The target is a DUF3179 domain-containing protein.

Target sequence: MYAESLSSPLQGRVVYREGDLAFDFEPSDLADLRRRRFEVGTLVAETLSVEVGLPQGIILYAWGYSPWQAWLTVPGAPVDVVDGVVMIDPEGIVPGVGFSLQKDESDVWWTQYDPESGWCNVTNGRRDAVATRVATDTVIGTDETGITSVWLRPTFLP

Starting minibinder sequence: MKKKHSKKILREVILELKEAYGIPDEIYQKMLDALEEAKDERLDDPDKVIFKKLKENENTGSVQLAIVFEKDGEHYFATYDRIKGWQVKKLSR

Predicted structure:
């Protein structure tokens, strides 16, 4: 997996619906979204879904269940962020079947939240070597082994 | 007093979700099989089911389910993943 700098991030809005215990991404440019995928695959980071445009392997955005009651309060925000596209190897990603980012039992993922910065970070604890803004308020951390974090800065809704 | 590893309540919830959202039989059976094989005792019969829902991403068609339940004074969140099976998280509130 790797990141590269291309055009602007996918435009939209990240919301967190407290009553649903879930993130949503509301795209504002559906034509851009359609250009990034023919089909959709899904990666899973902890409980969060990360949508992937197929066949290209382009990371689109994140959504899905993330119970706020399980978030750990930890200061932090993504650093040295560049706009771009994160491309992953689409091999083994089947539409309709989540592909877990957790490699084995020791590769534990969890969610951190910094109320000062407003950033959530779904992480396996490895340092982000590259931080790529792939969509509005959405940053994907990567290193030489793959995705290390999914950063979301939501508008909180009831 | 009987202490058993009953899955009856969550089997009923999974059936309700199947019927409400049209979950294919193959996937439904995999969810049940994974529940029966789960080692996590938090998936044994809860005291109360608080929340059960399947969420669909309207832009991609992807789906995700959640069950929130109370067991022994604690709250838990459970979801199903085809690779990892049932995942359970304790909620602090």
């Amino acid at each position: 997996m790797y990141a590269e700098s291309l055009s602007s991030p996918l435009q939209g809005r990240v919301v967190y619906r407290e009553g649903d215990l879930a993130f949503d991404f509301e795209p504002s440019d559906l034509a851009d979204l359609r250009r990034r995928r023919f089909e959709v695959g899904t990666l899973v980071a902890e409980t969060l879904s990360v949508e992937v445009g197929l066949p290209q392997g382009i990371i689109l955005y994140a959504w899905g269940y993330s119970p706020w009651q399980a978030w750990l309060t930890v200061p932090g925000a993504p650093v040295d962020v560049v706009d771009g596209v994160v491309m992953i190897d689409p091999e083994g990603i089947v539409p309709g079947v989540g592909f877990s980012l957790q490699k084995d039992e020791s590769d534990v993922w969890w969610t951190q939240y910094d109320p000062e910065s407003g950033w959530c970070n779904v992480t396996n604890g490895r340092r982000d070597a590259v931080a790529t803004r792939v969509a509005t308020d959405t940053v994907i951390g990567t290193d030489e082994t793959g995705i290390t974090s999914v950063w979301l800065r939501p508008t909180f809704l009831p | 007093m009987k202490k058993k590893h009953s899955k009856k309540i969550l089997r009923e919830v999974i059936l309700e979700l199947k019927e409400a959202y049209g979950i294919p039989d193959e996937i439904y059976q995999k969810m049940l099989d994974a529940l029966e094989e789960a080692k996590d005792e938090r998936l044994d019969d809860p005291d109360k089911v608080i929340f059960k829902k399947l969420k669909e991403n309207e832009n991609t068609g992807s789906v995700q389910l959640a069950i929130v339940f109370e067991k022994d004074g604690e709250h838990y969140f459970a979801t199903y993943d085809r690779i990892k099976g049932w995942q359970v998280k304790k909620l602090s509130r």

All structures and changes in binding here come from computation, not measurement.

## Design 1

Lys53→Ile, Asn59→Val and Leu91→Phe make a far poorer predicted binder than the starting design. Originally, binder Lys53 on the first strand forms a salt bridge with target Asp20. In the binder's loops, Asn59 rests against target Pro27, and Leu91 against target Pro67 and Gln69. The variant cannot be placed reliably on the target, so its contacts are unknown. Isoleucine cannot form a salt bridge, which may account for part of the loss.

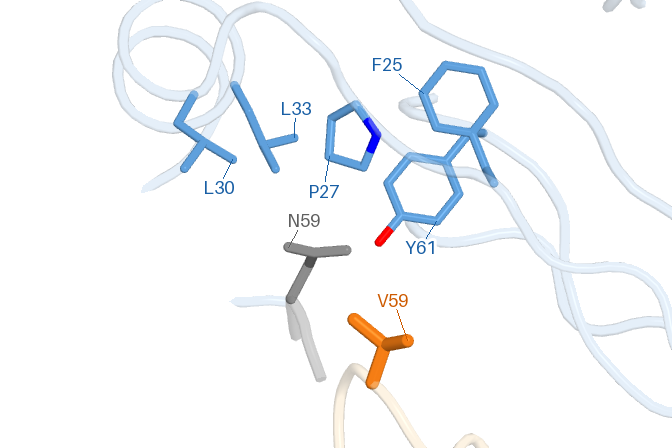
Asn59→Val overlaid on the earlier pose, with the old side chain in gray, the new one in orange, and target residues including Pro27, Leu33 and Tyr61 in blue. Here and below, any dashes link polar atoms that lie close in one sampled model; the text counts only contacts that most of the models share.

## Design 2

With Thr60→Lys, Phe77→Val and Lys89→Ala, predicted affinity falls sharply. In the starting binder, loop residue Thr60 hydrogen-bonds to target Glu51, Phe77 on the third strand lies against target Thr47, Tyr65 and Pro67, and Lys89 on the fourth strand pairs with target Glu46. No dependable pose emerges for the variant. A hydroxyl, an aromatic ring and a salt bridge disappear together, and any of them could matter.

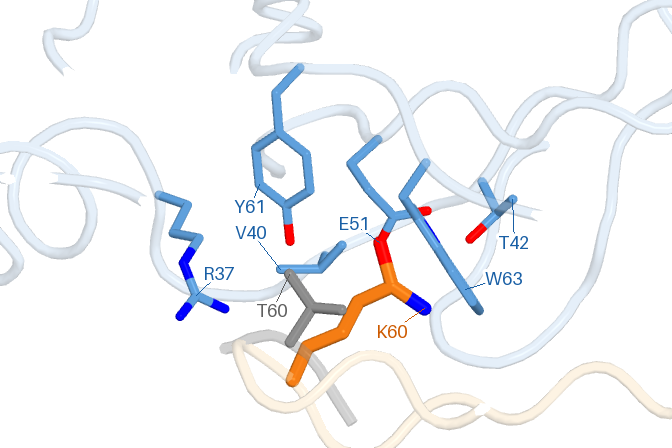
Thr60→Lys with target Val40, Thr42, Glu51 and Tyr61.

## Design 3

Phe77→Leu with Lys84→Leu is predicted to diminish binding. Binder Leu77 still meets target Thr47 and Pro67 but no longer reaches Tyr65. On the binder's fourth strand, Leu84 stays against target Ser100 but lacks lysine's hydrogen bond to target Gln102. A new hydrogen bond from binder Asp81 to the backbone of target Gly98 apparently does not compensate.

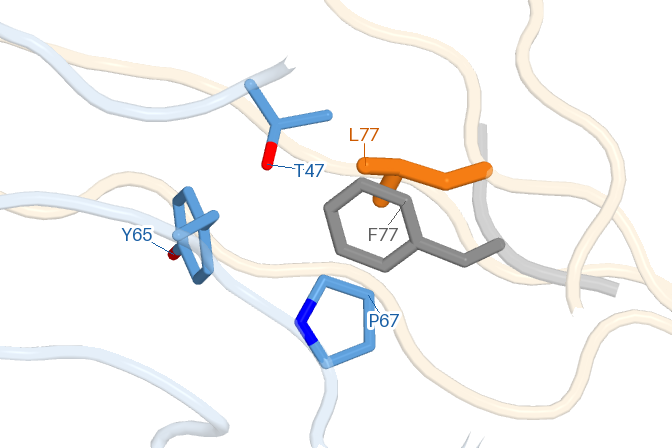
Phe77→Leu with target Thr47, Tyr65 and Pro67.

## Design 4

Leu54→Ile, Ser62→Thr and Lys84→Leu leave predicted affinity about the same, and none is kept. Binder residue 54 only grazes target Tyr65 in either form. On the binder's second strand, Thr62 retains serine's contacts with target Glu51 and Trp63 but loses the hydrogen bond to target Thr42. Binder Leu84 trades the bond to target Gln102 for nonpolar contact with Val44. Since Leu84 is tolerated here, Phe77→Leu looks the likelier cause of the decline in design 3.

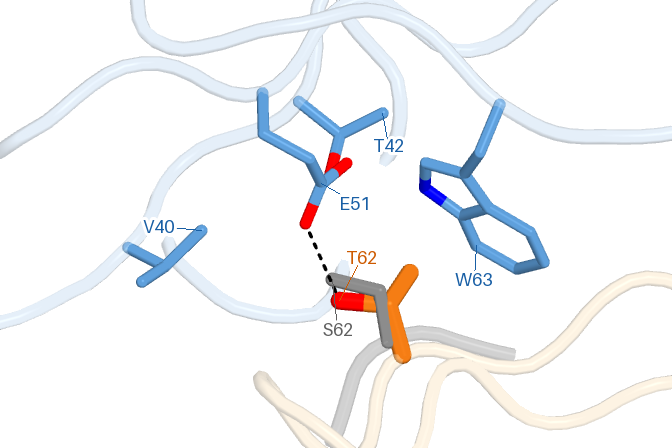
Ser62→Thr with target Val40, Thr42, Glu51 and Trp63.

## Design 5

Predicted affinity is lower with Lys53→Asn, Leu54→Lys and Val63→Glu. Binder Asn53 gives up the salt bridge to target Asp20, a plausible cost of putting a shorter, neutral side chain near an acid. The binder's new strand charges, Lys54 and Glu63, only skim target Tyr65 and Trp63, respectively, like the residues they replace. Binder Lys89 adds a contact with target Ala70.

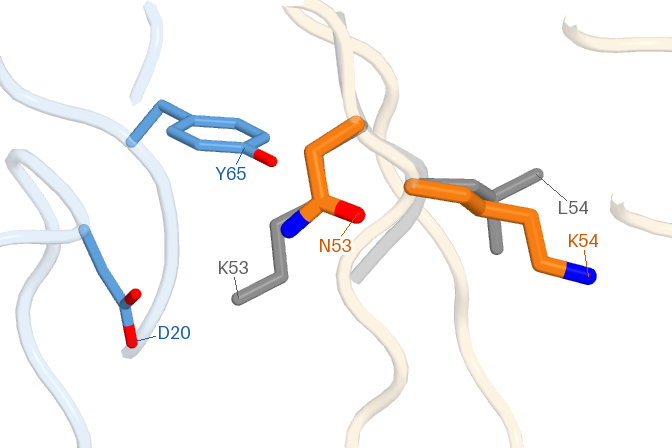
Lys53→Asn and Leu54→Lys with target Asp20 and Tyr65.

## Design 6

Lys89→Asp and Arg93→Lys give a poorer predicted binder. The salt bridge from binder Lys89 to target Glu46 is gone, and Asp89 finds no lasting partner, probably because the two acids would repel. At the binder's C-terminus, residue 93 swaps a faint contact with target Gln69 for one with Leu72. Binder Arg82 also loses its packing against target Val97.

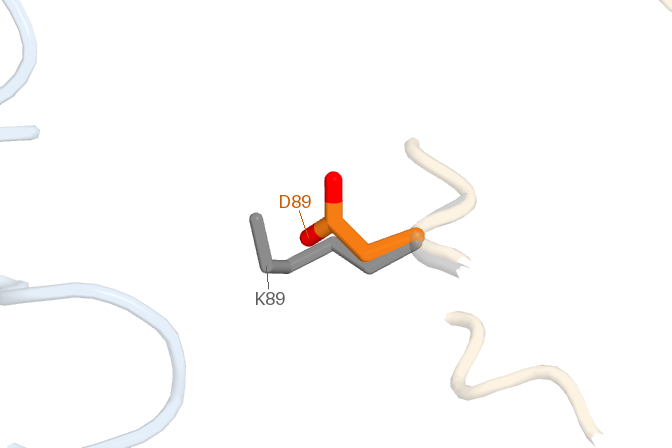
Lys89→Asp, with the earlier binder overlaid on the new pose and no target residue near enough to draw.

## Design 7

Pairing Phe77→Leu with Asp81→Thr, both on the third strand, lowers predicted affinity. Of the ring's three target partners, binder Leu77 keeps only Pro67. Binder residue 81 stays peripheral, brushing target Val44 instead of Gly98. Binder Gln64 and Ile83 gain contacts, but leucine again fails to reach target Tyr65, suggesting that the broader aromatic ring suits this patch better.

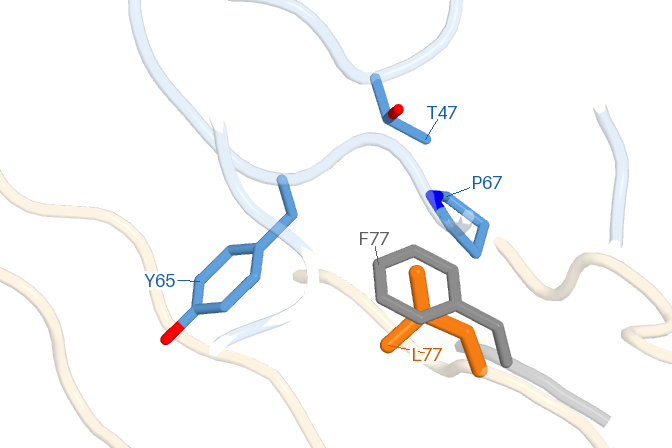
Phe77→Leu beside target Thr47, Tyr65 and Pro67.

## Design 8

Phe77→Ile and Leu91→Trp are predicted to diminish binding greatly. Binder Ile77 holds on to target Pro67 but loses Thr47 and Tyr65. Binder Trp91 meets the same target residues as leucine, Pro67 and Gln69, so its bulk brings no new partner. The missing ring at 77 probably contributes, though the contacts do not explain why the drop exceeds that in design 7.

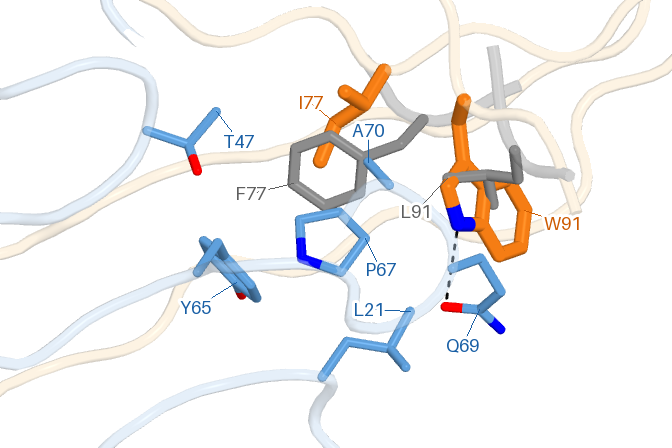
Leu91→Trp and Phe77→Ile with target Thr47, Tyr65, Pro67 and Gln69.

## Design 9

Predicted affinity falls with the neighboring loop mutations Asn59→Val and Thr60→Tyr. Binder Val59 nestles among target Pro27, Leu30, Leu33 and Tyr61, and its backbone hydrogen bond moves from target Arg37 to Arg34. Binder Tyr60 lies against target Val40, Leu60 and Tyr61 but drops threonine's hydrogen bond to Glu51. More nonpolar contact does not help here, perhaps because a large ring at 60 displaces the loop.

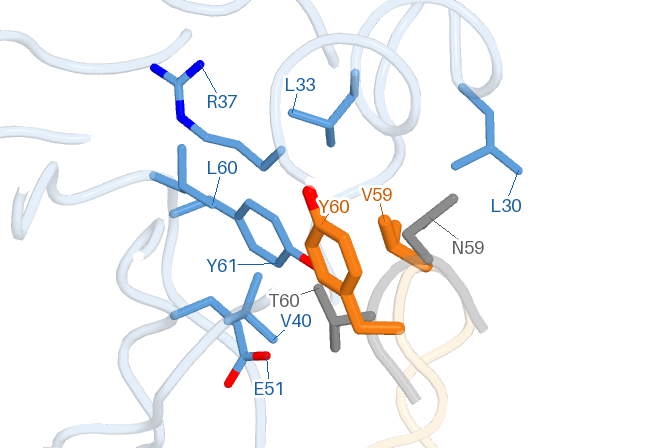
Asn59→Val and Thr60→Tyr with target Leu33, Val40, Glu51 and Tyr61.

## Design 10

Leu65→Gln, Ala66→Leu and Arg93→Glu yield a much poorer predicted binder. On the starting binder's second strand, Ala66 sits against target Tyr65, while Leu65 hardly reaches it. Binder Arg93 grazes target Gln69. The variant has no trustworthy pose, so explanations are tentative: leucine at 66 may crowd the tyrosine, or polar glutamine at 65 may unsettle the binder's fold.

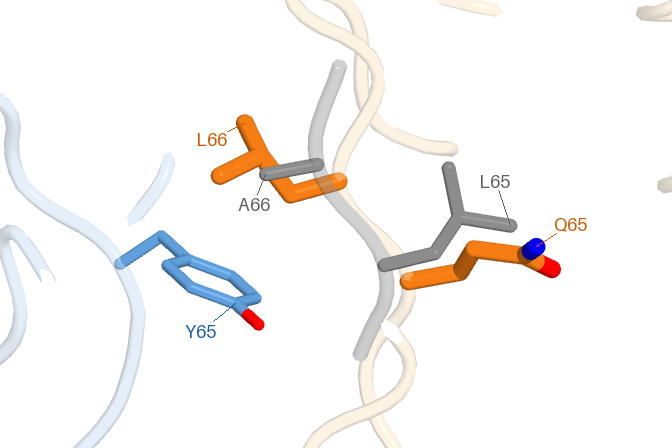
Ala66→Leu and Leu65→Gln with target Tyr65.

## Design 11

With Phe51→Leu and Ser92→Ala, predicted affinity is essentially unchanged, so the starting sequence remains the best design so far. On the first strand, binder Leu51 loses phenylalanine's packing against target Asp20 and Tyr65. In the tail, binder Ala92 loses serine's hydrogen bonds to the backbone of target Gln69. New contacts may offset this, as binder Thr79 meets target Thr47 and binder Ile83 meets target Gly98 and Phe99.

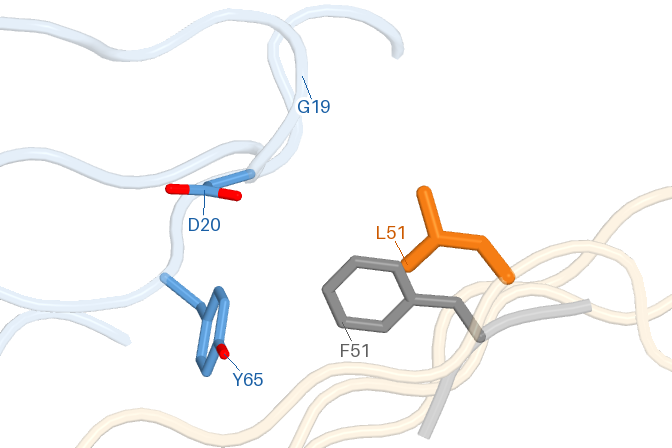
Phe51→Leu with target Gly19, Asp20 and Tyr65.

## Design 12

Lys55→Met and Asn59→Tyr lower predicted affinity. On the first strand, binder Met55 preserves packing with target Ala22, Trp63 and Tyr65 and removes a like charge near target Arg17, but forfeits salt bridges to target Asp20 and Asp24. Binder Tyr59 adds contacts with target Leu30 and Leu33, while binder Phe77 slips off target Thr47. The lost charge pairs may outweigh the gains, although neither mutation is tested alone.

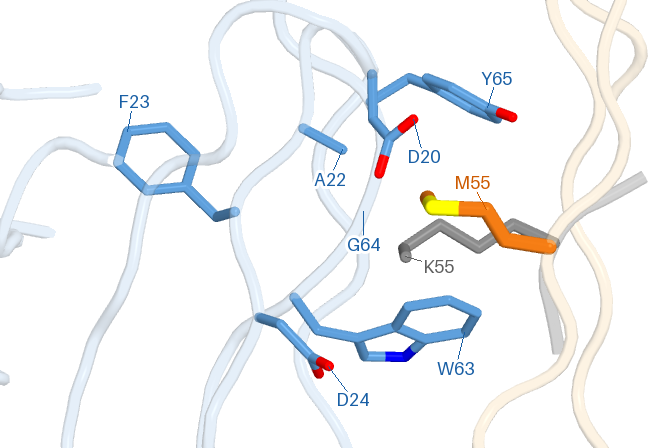
Lys55→Met with target Asp20, Ala22, Asp24, Trp63 and Tyr65.

## Design 13

Asn59→Leu and Lys84→Arg raise predicted affinity, and both are carried forward. Binder Leu59 loses the backbone hydrogen bond to target Arg37 but packs against target Tyr61 as well as Pro27, ring surfaces that suit a nonpolar side chain. Binder Arg84 keeps the hydrogen bond to target Gln102 and, with its extra donors, adds others to target Ser100 and the Glu46 backbone. Either mutation could drive the gain, which comes despite losses that include the salt bridge from binder Lys55 to target Asp20.

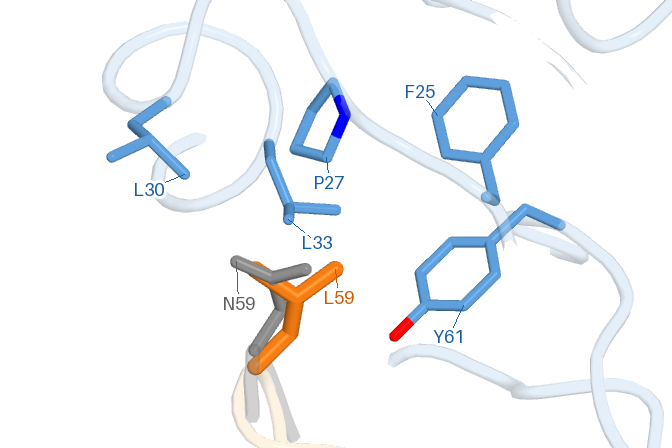
Asn59→Leu with target Pro27, Leu30, Leu33 and Tyr61.

## Design 14

Adding Glu12→Lys, Phe51→Trp and Ile83→Ala to design 13 is predicted to boost binding, making this the best design so far. Binder loop residue Ile83 only brushes target Val97 and Gly98, whereas Ala83 settles against target Val44, Gly98, Phe99 and Ser100 and forms a backbone-to-backbone hydrogen bond with Val97. The smaller side chain probably lets the loop approach more closely.

Binder Trp51 meets target Leu21 in place of Asp20 and Tyr65, and binder residue 12, on the helix, has no persistent target contact in either form. Binder Thr60 and Ser62 both lose hydrogen bonds to target Glu51. Each mutation's share of the gain is unresolved.

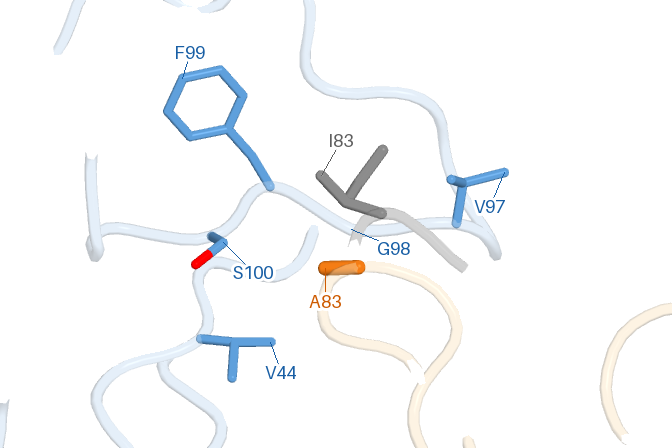
Ile83→Ala with target Val44, Val97, Gly98, Phe99 and Ser100.

## Design 15

With Ser62→Ala, Thr79→Leu and Arg93→His, predicted affinity is far lower than in design 14. Binder Ala62 stays against target Trp63. On the third strand, binder Leu79 reaches target Tyr65 in addition to Thr47, and binder His93 reaches target Trp68 in addition to Gln69. The losses lie elsewhere: binder Arg84 stops packing against target Gln102, and binder Lys89 against target Glu46 and Pro67. The bulkier Leu79 or the altered tail may shift the fourth strand.

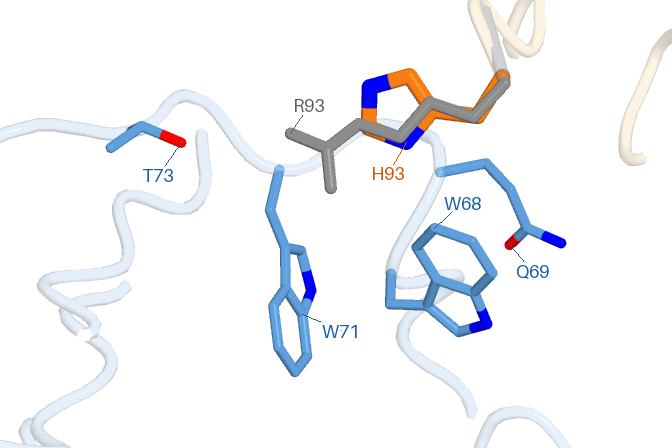
Arg93→His with target Trp68, Gln69, Trp71 and Thr73.

## Design 16

Val68→Ile and Arg93→His make a far poorer predicted binder than design 14. Binder residue 68, on the second strand, remains at the fringe near target Leu21. Binder His93 only skims target Gln69, where arginine packed against it. Binder Gln64 and Thr79 lose contacts with target Thr47, although binder Trp51 and Lys55 gain ones with target Asp20. Arg93→His is common to this drop and the previous one, making it a suspect, but its contacts differ between the two and suggest no single mechanism.

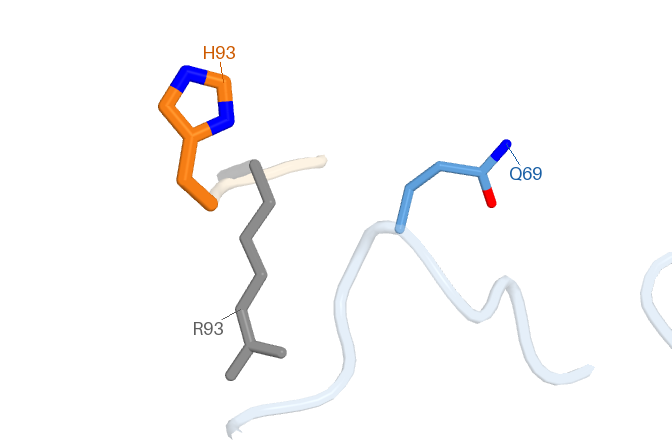
Arg93→His with target Gln69, the earlier binder overlaid on the new pose.

## Design 17

With Thr60→Ser and Ser62→Ala, predicted affinity rises above that of design 14, and both are kept. Binder Thr60 packed only against target Val40. Ser60 also touches target Gly41, hydrogen-bonds to target Thr42 and Glu51, and pairs its backbone with that of target Gly96. Binder Ala62 lies against target Thr42 as well as Trp63.

Trimming both side chains may let the hydroxyl at 60 reach its polar partners, outweighing losses such as the bond from binder Arg82 to target Gly96. Ser62→Ala also appears in design 15, so that decline more likely reflects the mutations accompanying it.

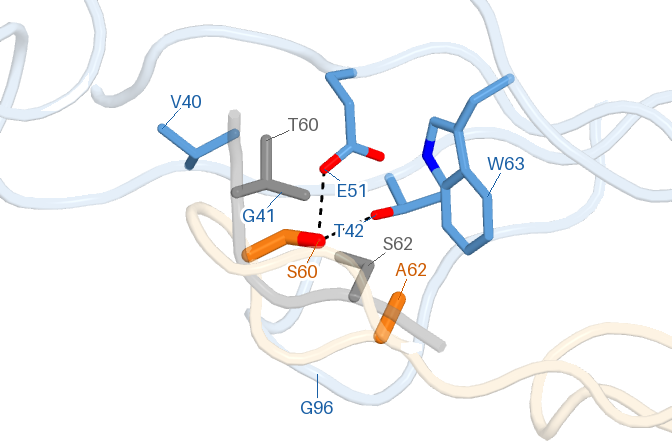
Thr60→Ser and Ser62→Ala with target Thr42, Glu51, Trp63 and Gly96, the earlier binder overlaid on the new pose.

## The resulting binder

Design 17 is the best overall and a far better predicted binder than the start, with a confidently modelled interface. It carries Glu12→Lys, Phe51→Trp, Asn59→Leu, Thr60→Ser, Ser62→Ala, Ile83→Ala and Lys84→Arg.

Final sequence: MKKKHSKKILRKVILELKEAYGIPDEIYQKMLDALEEAKDERLDDPDKVIWKKLKENELSGAVQLAIVFEKDGEHYFATYDRARGWQVKKLSR

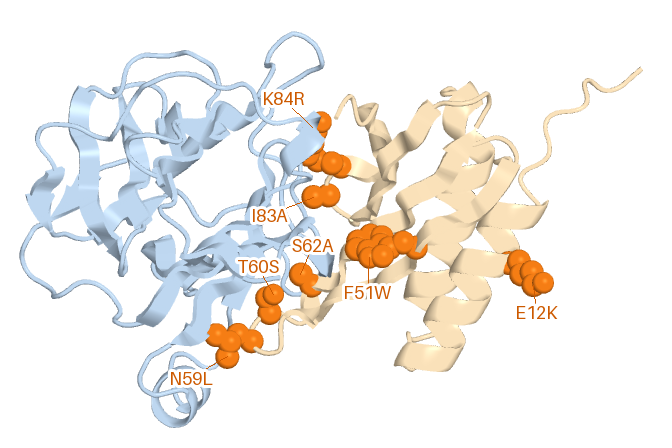
The whole final complex, with the target in pale blue, the binder in pale orange and side chains that differ from the start as orange spheres.

## What the predictions favor

Because mutations come in groups, preferences at single positions are inferences. The predictions favor a binder sheet that covers target Trp63, Tyr65 and Pro67, using aromatic Phe77, small Ala62 and Ala66, and Gln64, which hydrogen-bonds to the target backbone. Around this patch they favor positive charges, with binder Lys53, Lys55 and Lys89 pairing with target Asp20, Asp24 and Glu46, respectively.

In the binder's loops, small side chains appear to allow backbone hydrogen bonds: serine at 60 with target Gly96, and alanine at 83 with target Val97. The favored binder also has nonpolar Leu59 against target Leu33, Val40 and Tyr61, aromatic Trp51 against target Leu21, and arginines at 84, beside target Gln102, and at 93, beside target Trp68 and Gln69.

The predictions argue against aliphatic replacements for binder Phe77, removing the three paired lysines, large side chains at 60 and, less clearly, replacing Arg93. Extra hydrophobic bulk is no dependable route to higher predicted affinity, especially when it costs a salt bridge.